The target is an HPt domain-containing protein from Alteromonadaceae.

Target sequence: MVLDKQEALDRLGGNIDLLKMLVTKFVGDYQAIPQDINQFLAAGNTEEALRYVHSIKGAAANLGMHDLMQSAKVCEDNIRANNSLTDSEISELDNAYQAVVSASQQL

Starting nanobody binder, numbered sequentially along the chain: QVQLVESGGGVVQTGDSLMLSCTVSGHTFSLLVMGWFRQTPRKQREFVAAIDTDDGSTIYGNSVKGRFTVSRDNAKNMVYLRMNSLKPEDTAVYFCAVVPRVPSEEYGYGWYFYWGQGTQVTVSS

This is the structural model for those sequences.
């Protein structure tokens, strides 16, 4: 599920305007996923990259963005296992994010 | 650790006003949204009000719109709820809530709701 509106509303006390506000802020905060992750990994900042994808996972879970949450979880697991991500893994995360951007326009 | 401390709750009469405040501390990061929820026994938590920390815009639950006002003091990381024209239906535990931006210096904070322990508001007939 790209964006489960009813699940997100249930977590937010039933208010659509709060959901819209939070989704707008989320979309703005994560608009540069490949650049941000590559910057952390190029600098050897594995812990920063882990925090970054963990934060995406947490936000996506709270906002009903299950596909993005799952993509972020895969990235989190792979950073823990390999201390890095492949270009394909980063691209899949960004694709899941872009799907959320598109879905957010239907709120 | 983010710490939220509510104050200002109490017992009041129908038609009275009350101001709640919440101090947010124990962090080195910015907040995205600050707000208020309430809960009565046997009911789901209800959204009351929120304020966007970037542009100051406010959102209200339908049951409190026109009677309640949310505001903040950025310098002190405080959020307030002014409650006017109180009704018995407003009786609840009121929770301060915040959504932090990801902190640069701490792990485990994402886009999570952090909740205070709540303050009781009781409105008598």
């Amino acid at each position: 599920m790209v964006l489960d509106k009813q699940e997100a509303l249930d977590r937010l006390g039933g208010n659509i305007d709060l959901l819209k506000m939070l989704v707008t802020k989320f979309v703005g905060d994560y608009q540069a996923i490949p650049q941000d992750i590559n910057q952390f990994l190029a600098a050897g900042n594995t812990e920063e990259a882990l925090r970054y994808v963990h934060s995406i996972k947490g936000a996506a879970a709270n906002l009903g963005m299950h596909d993005l949450m799952q993509s972020a979880k895969v990235c989190e697991d792979n950073i823990r296992a390999n201390n890095s991500l492949t270009d394909s893994e980063i691209s899949e995360l960004d694709n899941a994010y872009q799907a959320v951007v598109s879905a957010s326009q239907q709120l | 650790q983010v710490q939220l401390v509510e104050s200002g709750g109490g017992v009041v009469q129908t038609g009275d006003s009350l101001m709640l405040s919440c101090t947010v501390s124990g962090h080195t990061f910015s907040l995205l949204v600050m707000g208020w929820f309430r809960q009565t026994p046997r009911k789901q938590r209800e959204f009351v009000a929120a304020i966007d920390t970037d542009d100051g815009s406010t959102i209200y639950g339908n049951s409190v719109k026109g009677r309640f006002t949310v505001s903040r003091d950025n310098a002190k990381n405080m959020v307030y709820l002014r409650m006017n024209s109180l009704k018995p239906e407003d009786t609840a535990v009121y929770f301060c809530a915040v959504v932090p931006r990801v902190p640069s210096e701490e792990y485990g904070y994402g886009w999570y709701f952090y909740w205070g322990q709540g303050t009781q508001v009781t409105v008598s007939s």

All structures and mutation effects here are computed predictions, not measurements.

## Candidate 1

What does Leu32→Tyr in the binder's CDR1 do to binding? It leaves predicted binding about the same, so the starting design remains the baseline. Leucine rests against target Lys25. Tyrosine also reaches target Leu22 and hydrogen-bonds to Asp29, but these extra contacts bring no evident advantage.

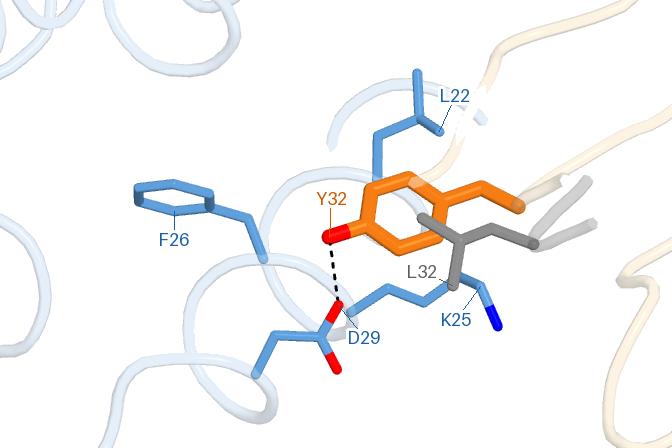
Leu32→Tyr beside target Leu22, Lys25, Phe26 and Asp29, with the old side chain gray, the new one orange and target residues blue. Here and below, any dashes link polar atoms that lie close in one sampled model; the text goes by what most predictions agree on, which may be fewer bonds.

## Candidate 2

Do Val102→Ile, Gly110→Leu and Phe113→Ile in CDR3 improve or worsen binding? They worsen it in the prediction. Positions 102 and 110 stop grazing target Ser55. Ile113 still meets target Leu12, but binder Trp111 loses target Phe26, suggesting poorer hydrophobic packing.

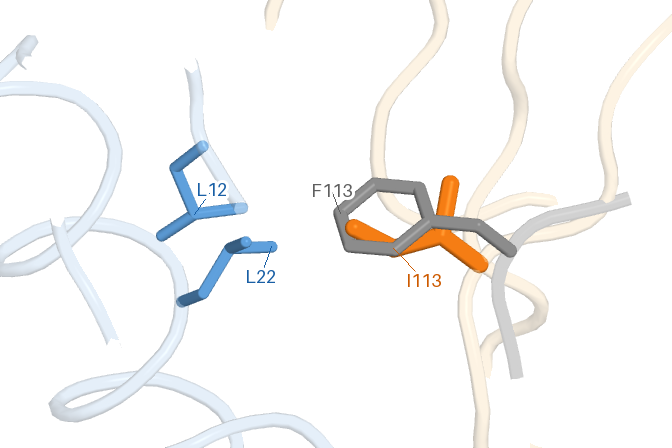
Phe113→Ile with target Leu12 and Leu22.

## Candidate 3

Do Asp54→Pro and Tyr107→Trp reduce the binder's hold? Yes, the predicted hold is greatly reduced. Proline removes a CDR2 salt bridge to target Lys25, while tryptophan keeps neither the tyrosine's hydrogen bond to target Glu47 nor its contact with Arg51. Either mutation could be responsible.

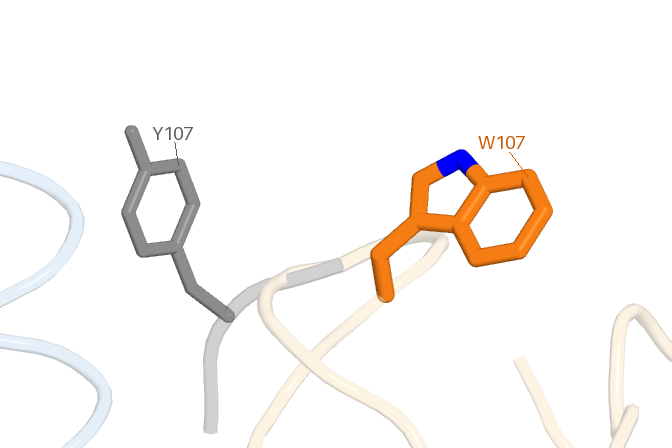
Tyr107→Trp, with the old binder laid onto the new pose and no target residue near enough to draw.

## Candidate 4

Any binding benefit from Tyr109→Phe? Neither benefit nor harm is predicted. This CDR3 tyrosine has no stable partner, and phenylalanine only brushes target His54 and Ser55, so the hydroxyl seems dispensable.

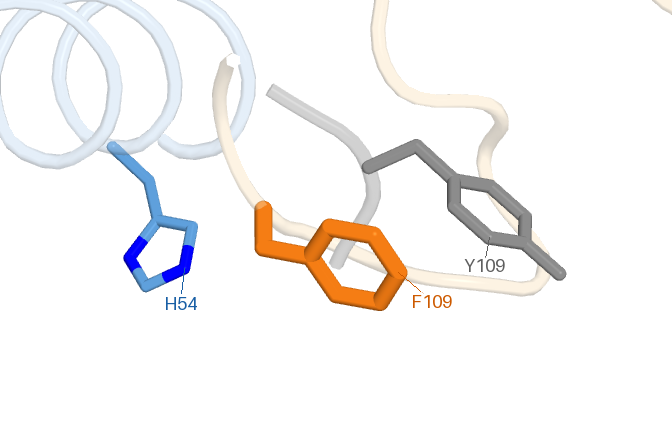
Tyr109→Phe near target His54.

## Candidate 5

Does Leu32→Lys improve binding? No, it is predicted to be roughly neutral. Lysine keeps the contact with target Lys25 and adds a salt bridge to Asp29. As with tyrosine here, the new polar bond may only repay the cost of shedding water.

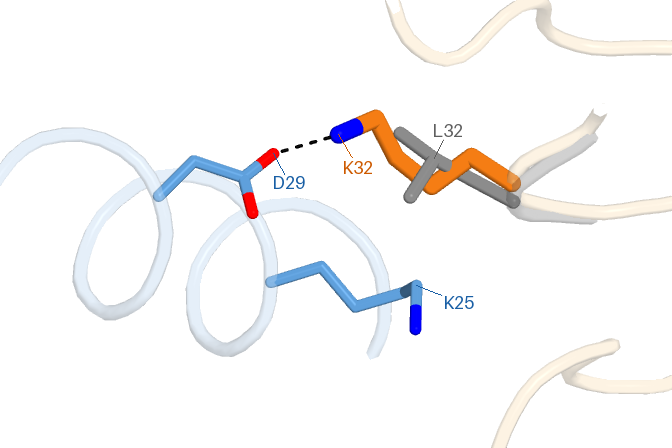
Leu32→Lys with target Lys25 and Asp29.

## Candidate 6

What does Val33→Trp do to binding? It impairs predicted binding. This CDR1 valine sits against target Met21, Leu22 and Lys25, whereas tryptophan loses Lys25. The large ring probably fits this helix face less well.

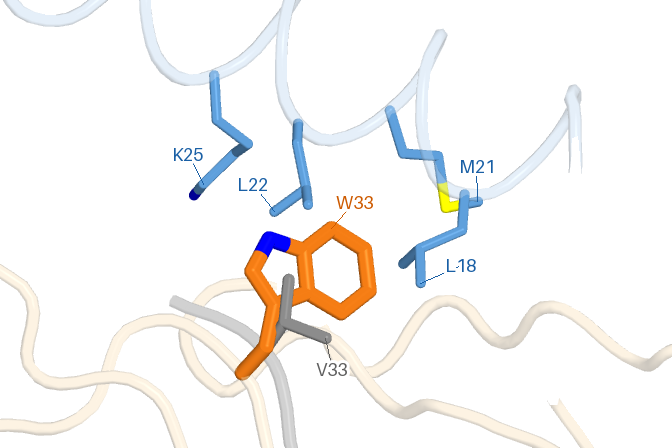
Val33→Trp with target Leu18, Met21, Leu22 and Lys25.

## Candidate 7

Do Asp54→Leu, Ser57→Gly and Tyr112→Pro help or hurt binding? They hurt it in the model. Pro112 makes fuller contact with target Asn62, and position 57 still skims target Met21. Leucine cannot keep the salt bridge to target Lys25, a plausible but unisolated cause.

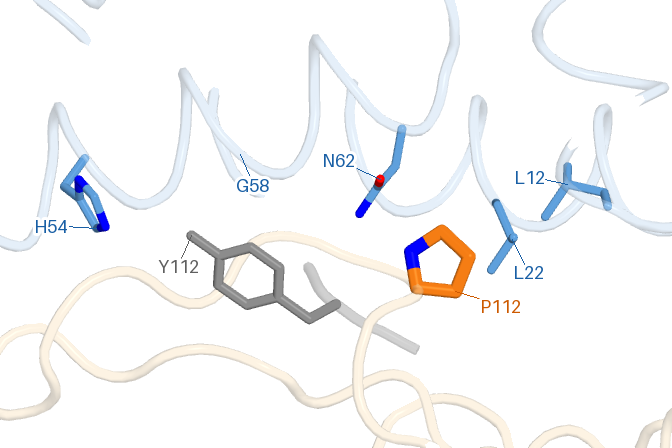
Tyr112→Pro with target residues including His54, Gly58 and Asn62.

## Candidate 8

Do Val33→Lys, Tyr109→Arg and Phe113→Tyr loosen the binder's hold? Yes, the predicted hold is far weaker. The binder cannot be placed reliably, so contacts cannot explain the result. Putting a charge where Val33 meets target Met21, Leu22 and Lys25 is one suspect.

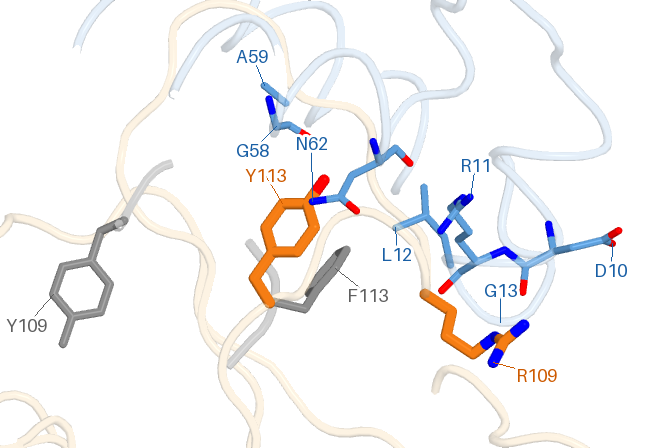
Phe113→Tyr and Tyr109→Arg laid onto the baseline's pose, near target residues including Leu12, Ala59 and Asn62.

## Candidate 9

Any benefit from Val33→Ile, Ile59→Tyr and Glu106→Asp? None; together they are a predicted liability. Position 33 loses target Lys25, and position 59 in CDR2 loses target Asp17 and Leu18, keeping only Met21. Position 106 stays out of contact, so the added bulk against this helix seems the likelier problem.

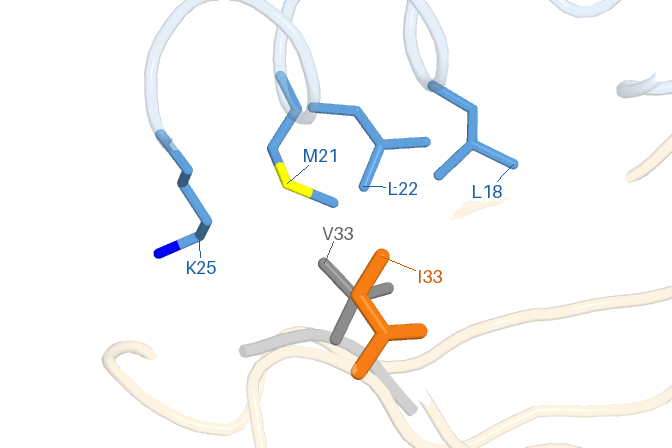
Val33→Ile with target Leu18, Met21, Leu22 and Lys25.

## Candidate 10

Do Arg101→Ile and Gly110→Gln improve binding? No, they make predicted binding worse. Removing the CDR3 arginine relieves a like-charge approach to target Lys25 but sacrifices a salt bridge to Asp29. Gln110 hardly reaches target His54, and binder Trp111 loses target Phe26. The losses apparently outweigh the relief.

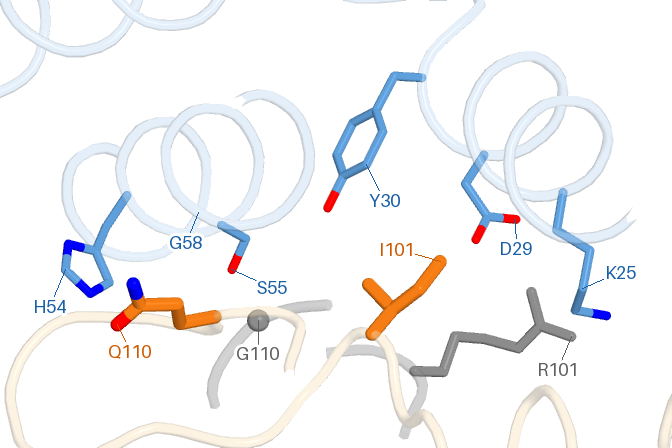
Arg101→Ile and Gly110→Gln with target residues including Lys25, Asp29, His54 and Ser55.

## Candidate 11

What do Pro100→Ala, Glu105→Pro and Tyr109→Lys do to binding? They enhance predicted binding, and all three enter the baseline. None of the old CDR3 residues has a lasting contact. Now Pro105 meets target Glu48, while Lys109 lies against target Tyr52 and hydrogen-bonds to the backbone of Asp29. Ala100 remains out of contact.

Binder Trp111 also gains a hydrogen bond to target Asp29, giving up its links to Asn62 and Leu63. A more positive loop may suit this acidic surface, though no single mutation can take the credit.

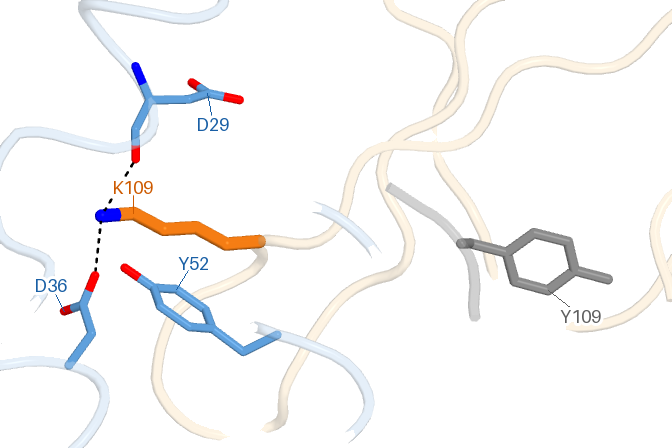
Tyr109→Lys with target Asp29, Asp36 and Tyr52, the old binder laid onto the new pose.

## Candidate 12

Do Pro105→Gly, Gly110→Val and Trp111→Ala improve or worsen binding? They are predicted to worsen it. Tryptophan spans target Leu22, Lys25, Phe26, Asp29, Tyr30 and Ala59, and alanine holds none of them. The binder shifts, Gly105 eases off target Glu48, and Val110 settles against target Ser55. Losing the broad aromatic surface is probably the main cost.

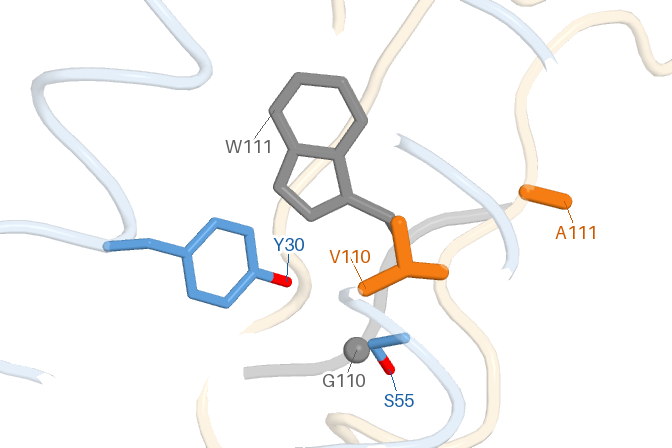
Trp111→Ala and Gly110→Val with target Tyr30 and Ser55, the old binder laid onto the new pose.

## Candidate 13

Do Val33→Pro, Tyr107→His and Phe113→Tyr reduce the binder's hold? Yes, the modelled hold is reduced. Proline retains valine's partners, but His107 loses target Gln39 and Phe40, and Tyr113 loses target Ala59. The contacts point toward CDR3, although proline could also strain CDR1.

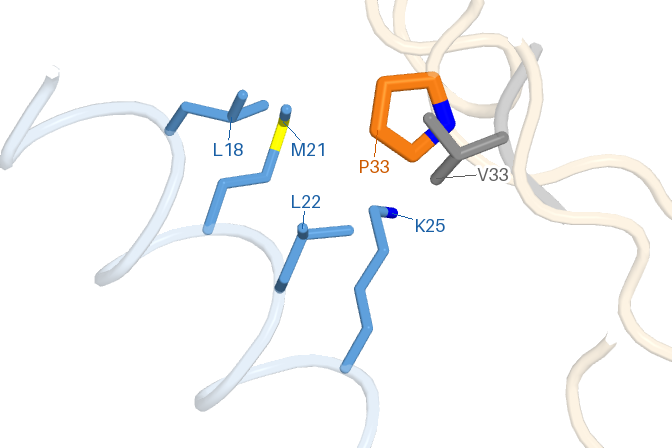
Val33→Pro with target Leu18, Met21, Leu22 and Lys25.

## Candidate 14

Any binding benefit from Glu106→Asn and Gly110→Leu? Yes, a predicted benefit, and both join the baseline. The old residues only skim the surface, whereas Asn106 hydrogen-bonds to target Gln39 and Leu110 lies against target Tyr52 and Ser55. These gains may outweigh binder Lys109's lost hydrogen bond to the target Asp29 backbone. Leu110 makes no stable contact in candidate 2, so its value may depend on the surrounding loop.

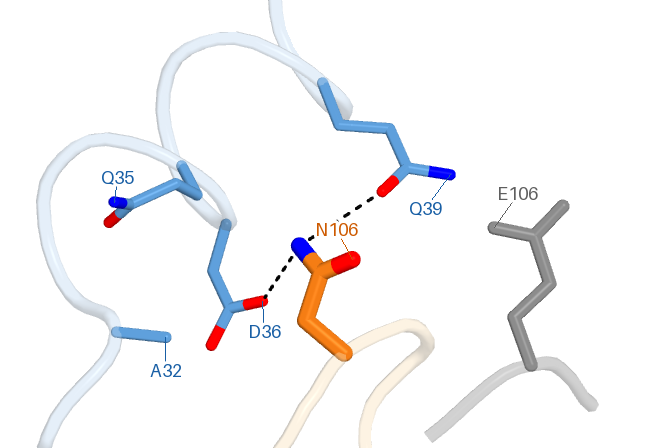
Glu106→Asn with target Ala32, Gln35, Asp36 and Gln39, the old binder laid onto the new pose.

## Candidate 15

Do Ile59→Leu, Gly108→Gln and Trp111→Phe improve binding? No, the prediction is roughly neutral, and the baseline stays. Phenylalanine keeps most of tryptophan's partners but loses target Leu22 and the hydrogen bond to Asp29. Leu59 adds target Leu18, and Gln108 reaches target Phe40 and Tyr52. The smaller ring may suffice, or these gains may mask its cost.

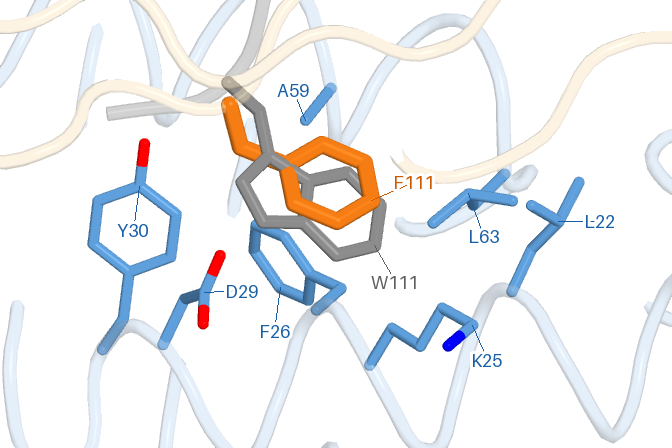
Trp111→Phe with target residues including Leu22, Phe26, Asp29 and Tyr30.

## Candidate 16

What do Ser104→His, Lys109→Arg and Phe113→His do to binding? They impair it in the model. His104 gains a hydrogen bond to target Glu48, but Arg109 lacks lysine's salt bridge to target Asp29, and His113 lets go of target Ala59 and Asn62. The new bond seems too little compensation.

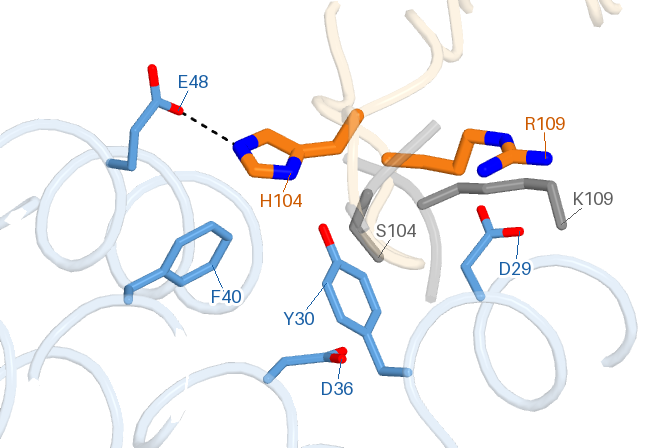
Lys109→Arg and Ser104→His with target Asp29, Tyr30, Asp36, Phe40 and Glu48.

## Candidate 17

Do Ile59→Glu and Phe113→Tyr strengthen or weaken binding? They weaken predicted binding sharply. Glutamate loses target Met21 and brings a negative charge beside Asp17, while Tyr113 again loses target Ala59. Binder Phe47 also loses its backbone hydrogen bond to target Gly13. Charge repulsion likely contributes, though it is not tested alone.

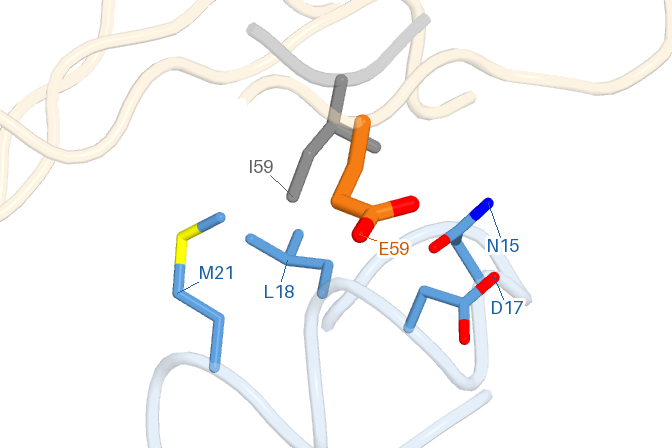
Ile59→Glu with target Asn15, Asp17, Leu18 and Met21.

## Candidate 18

Does Ser104→Thr reduce the binder's hold? No, the predicted hold becomes firmer, and Thr104 enters the baseline. Serine has no stable partner, while threonine hydrogen-bonds to target Asp36 and nestles against both Asp36 and Tyr52. Its extra methyl group may supply packing and help orient the hydroxyl.

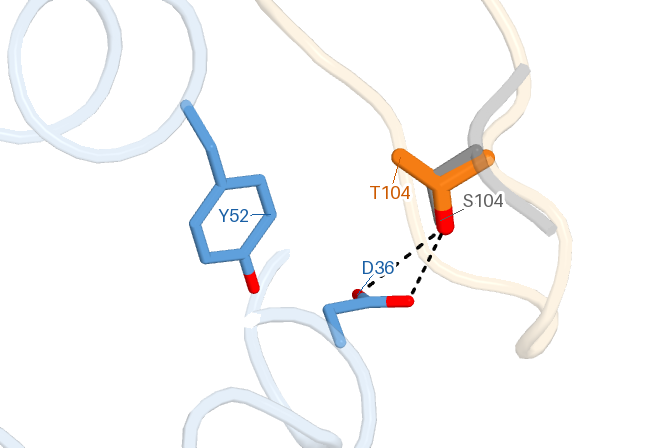
Ser104→Thr with target Asp36 and Tyr52.

## Candidate 19

Any benefit from Asp54→Gly, Ser57→Thr and Tyr107→Gly? No benefit and no harm are predicted, so the baseline stays. Asp54 and Tyr107 no longer engage the target in this baseline, which may explain why replacing them is tolerated here, unlike in candidate 3. Position 57 loses only a faint touch on target Met21, and Gly107 just grazes target Gln31.

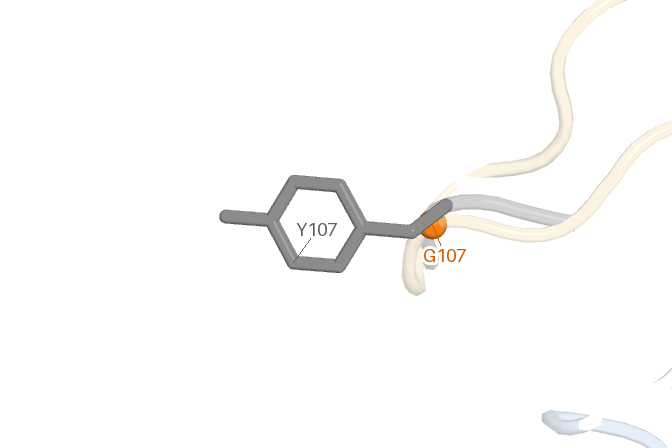
Tyr107→Gly, with no target residue near enough to draw.

## The resulting design

Candidate 18 is the best overall, with predicted binding far better than at the start and a confidently modelled interface. It carries Pro100→Ala, Ser104→Thr, Glu105→Pro, Glu106→Asn, Tyr109→Lys and Gly110→Leu, all in CDR3.

Final sequence: QVQLVESGGGVVQTGDSLMLSCTVSGHTFSLLVMGWFRQTPRKQREFVAAIDTDDGSTIYGNSVKGRFTVSRDNAKNMVYLRMNSLKPEDTAVYFCAVVARVPTPNYGKLWYFYWGQGTQVTVSS

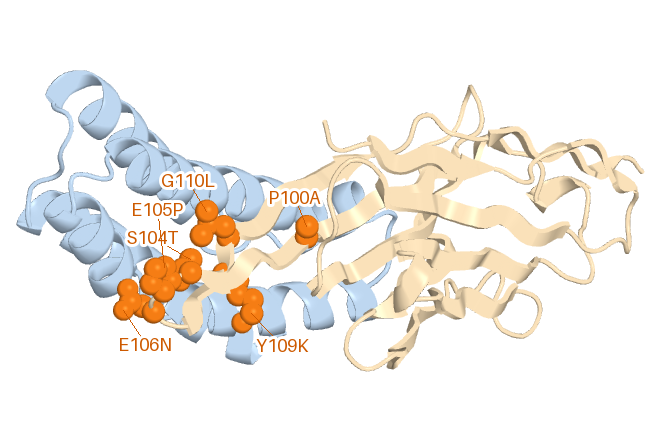
The whole final complex, with the target pale blue, the binder pale orange and the mutated side chains as orange spheres.

## What this target wants

The predictions favor an aromatic residue at binder position 111, spread across target Lys25, Phe26, Asp29, Tyr30 and Ala59. They also favor compact Val33 and an aliphatic residue at binder position 59 against the helix bearing target Met21. Binder framework residues Phe37 and Phe47 cover the region around target Leu12 and Gly13, and binder Phe113 meets target Ala59 and Asn62.

Around this packing, the favored design pairs charges: binder Asp52 with target Lys25, and binder Arg101 and Lys109 with target Asp29. Small polar side chains at binder positions 104 and 106 hydrogen-bond to target Asp36, the latter also to Gln39. Binder Pro105 and Leu110 add nonpolar contact with target Phe40 and Tyr52, respectively. Of the retained mutations, only Ser104→Thr shows its benefit alone.

The predictions argue against bulk at binder position 33. With less certainty, because the mutations come in groups, they also disfavor a charge there, an acid at 59, loss of the ring at 111, and replacement of Arg101 or Phe113. Extra polar bonds from position 32 bring no predicted gain.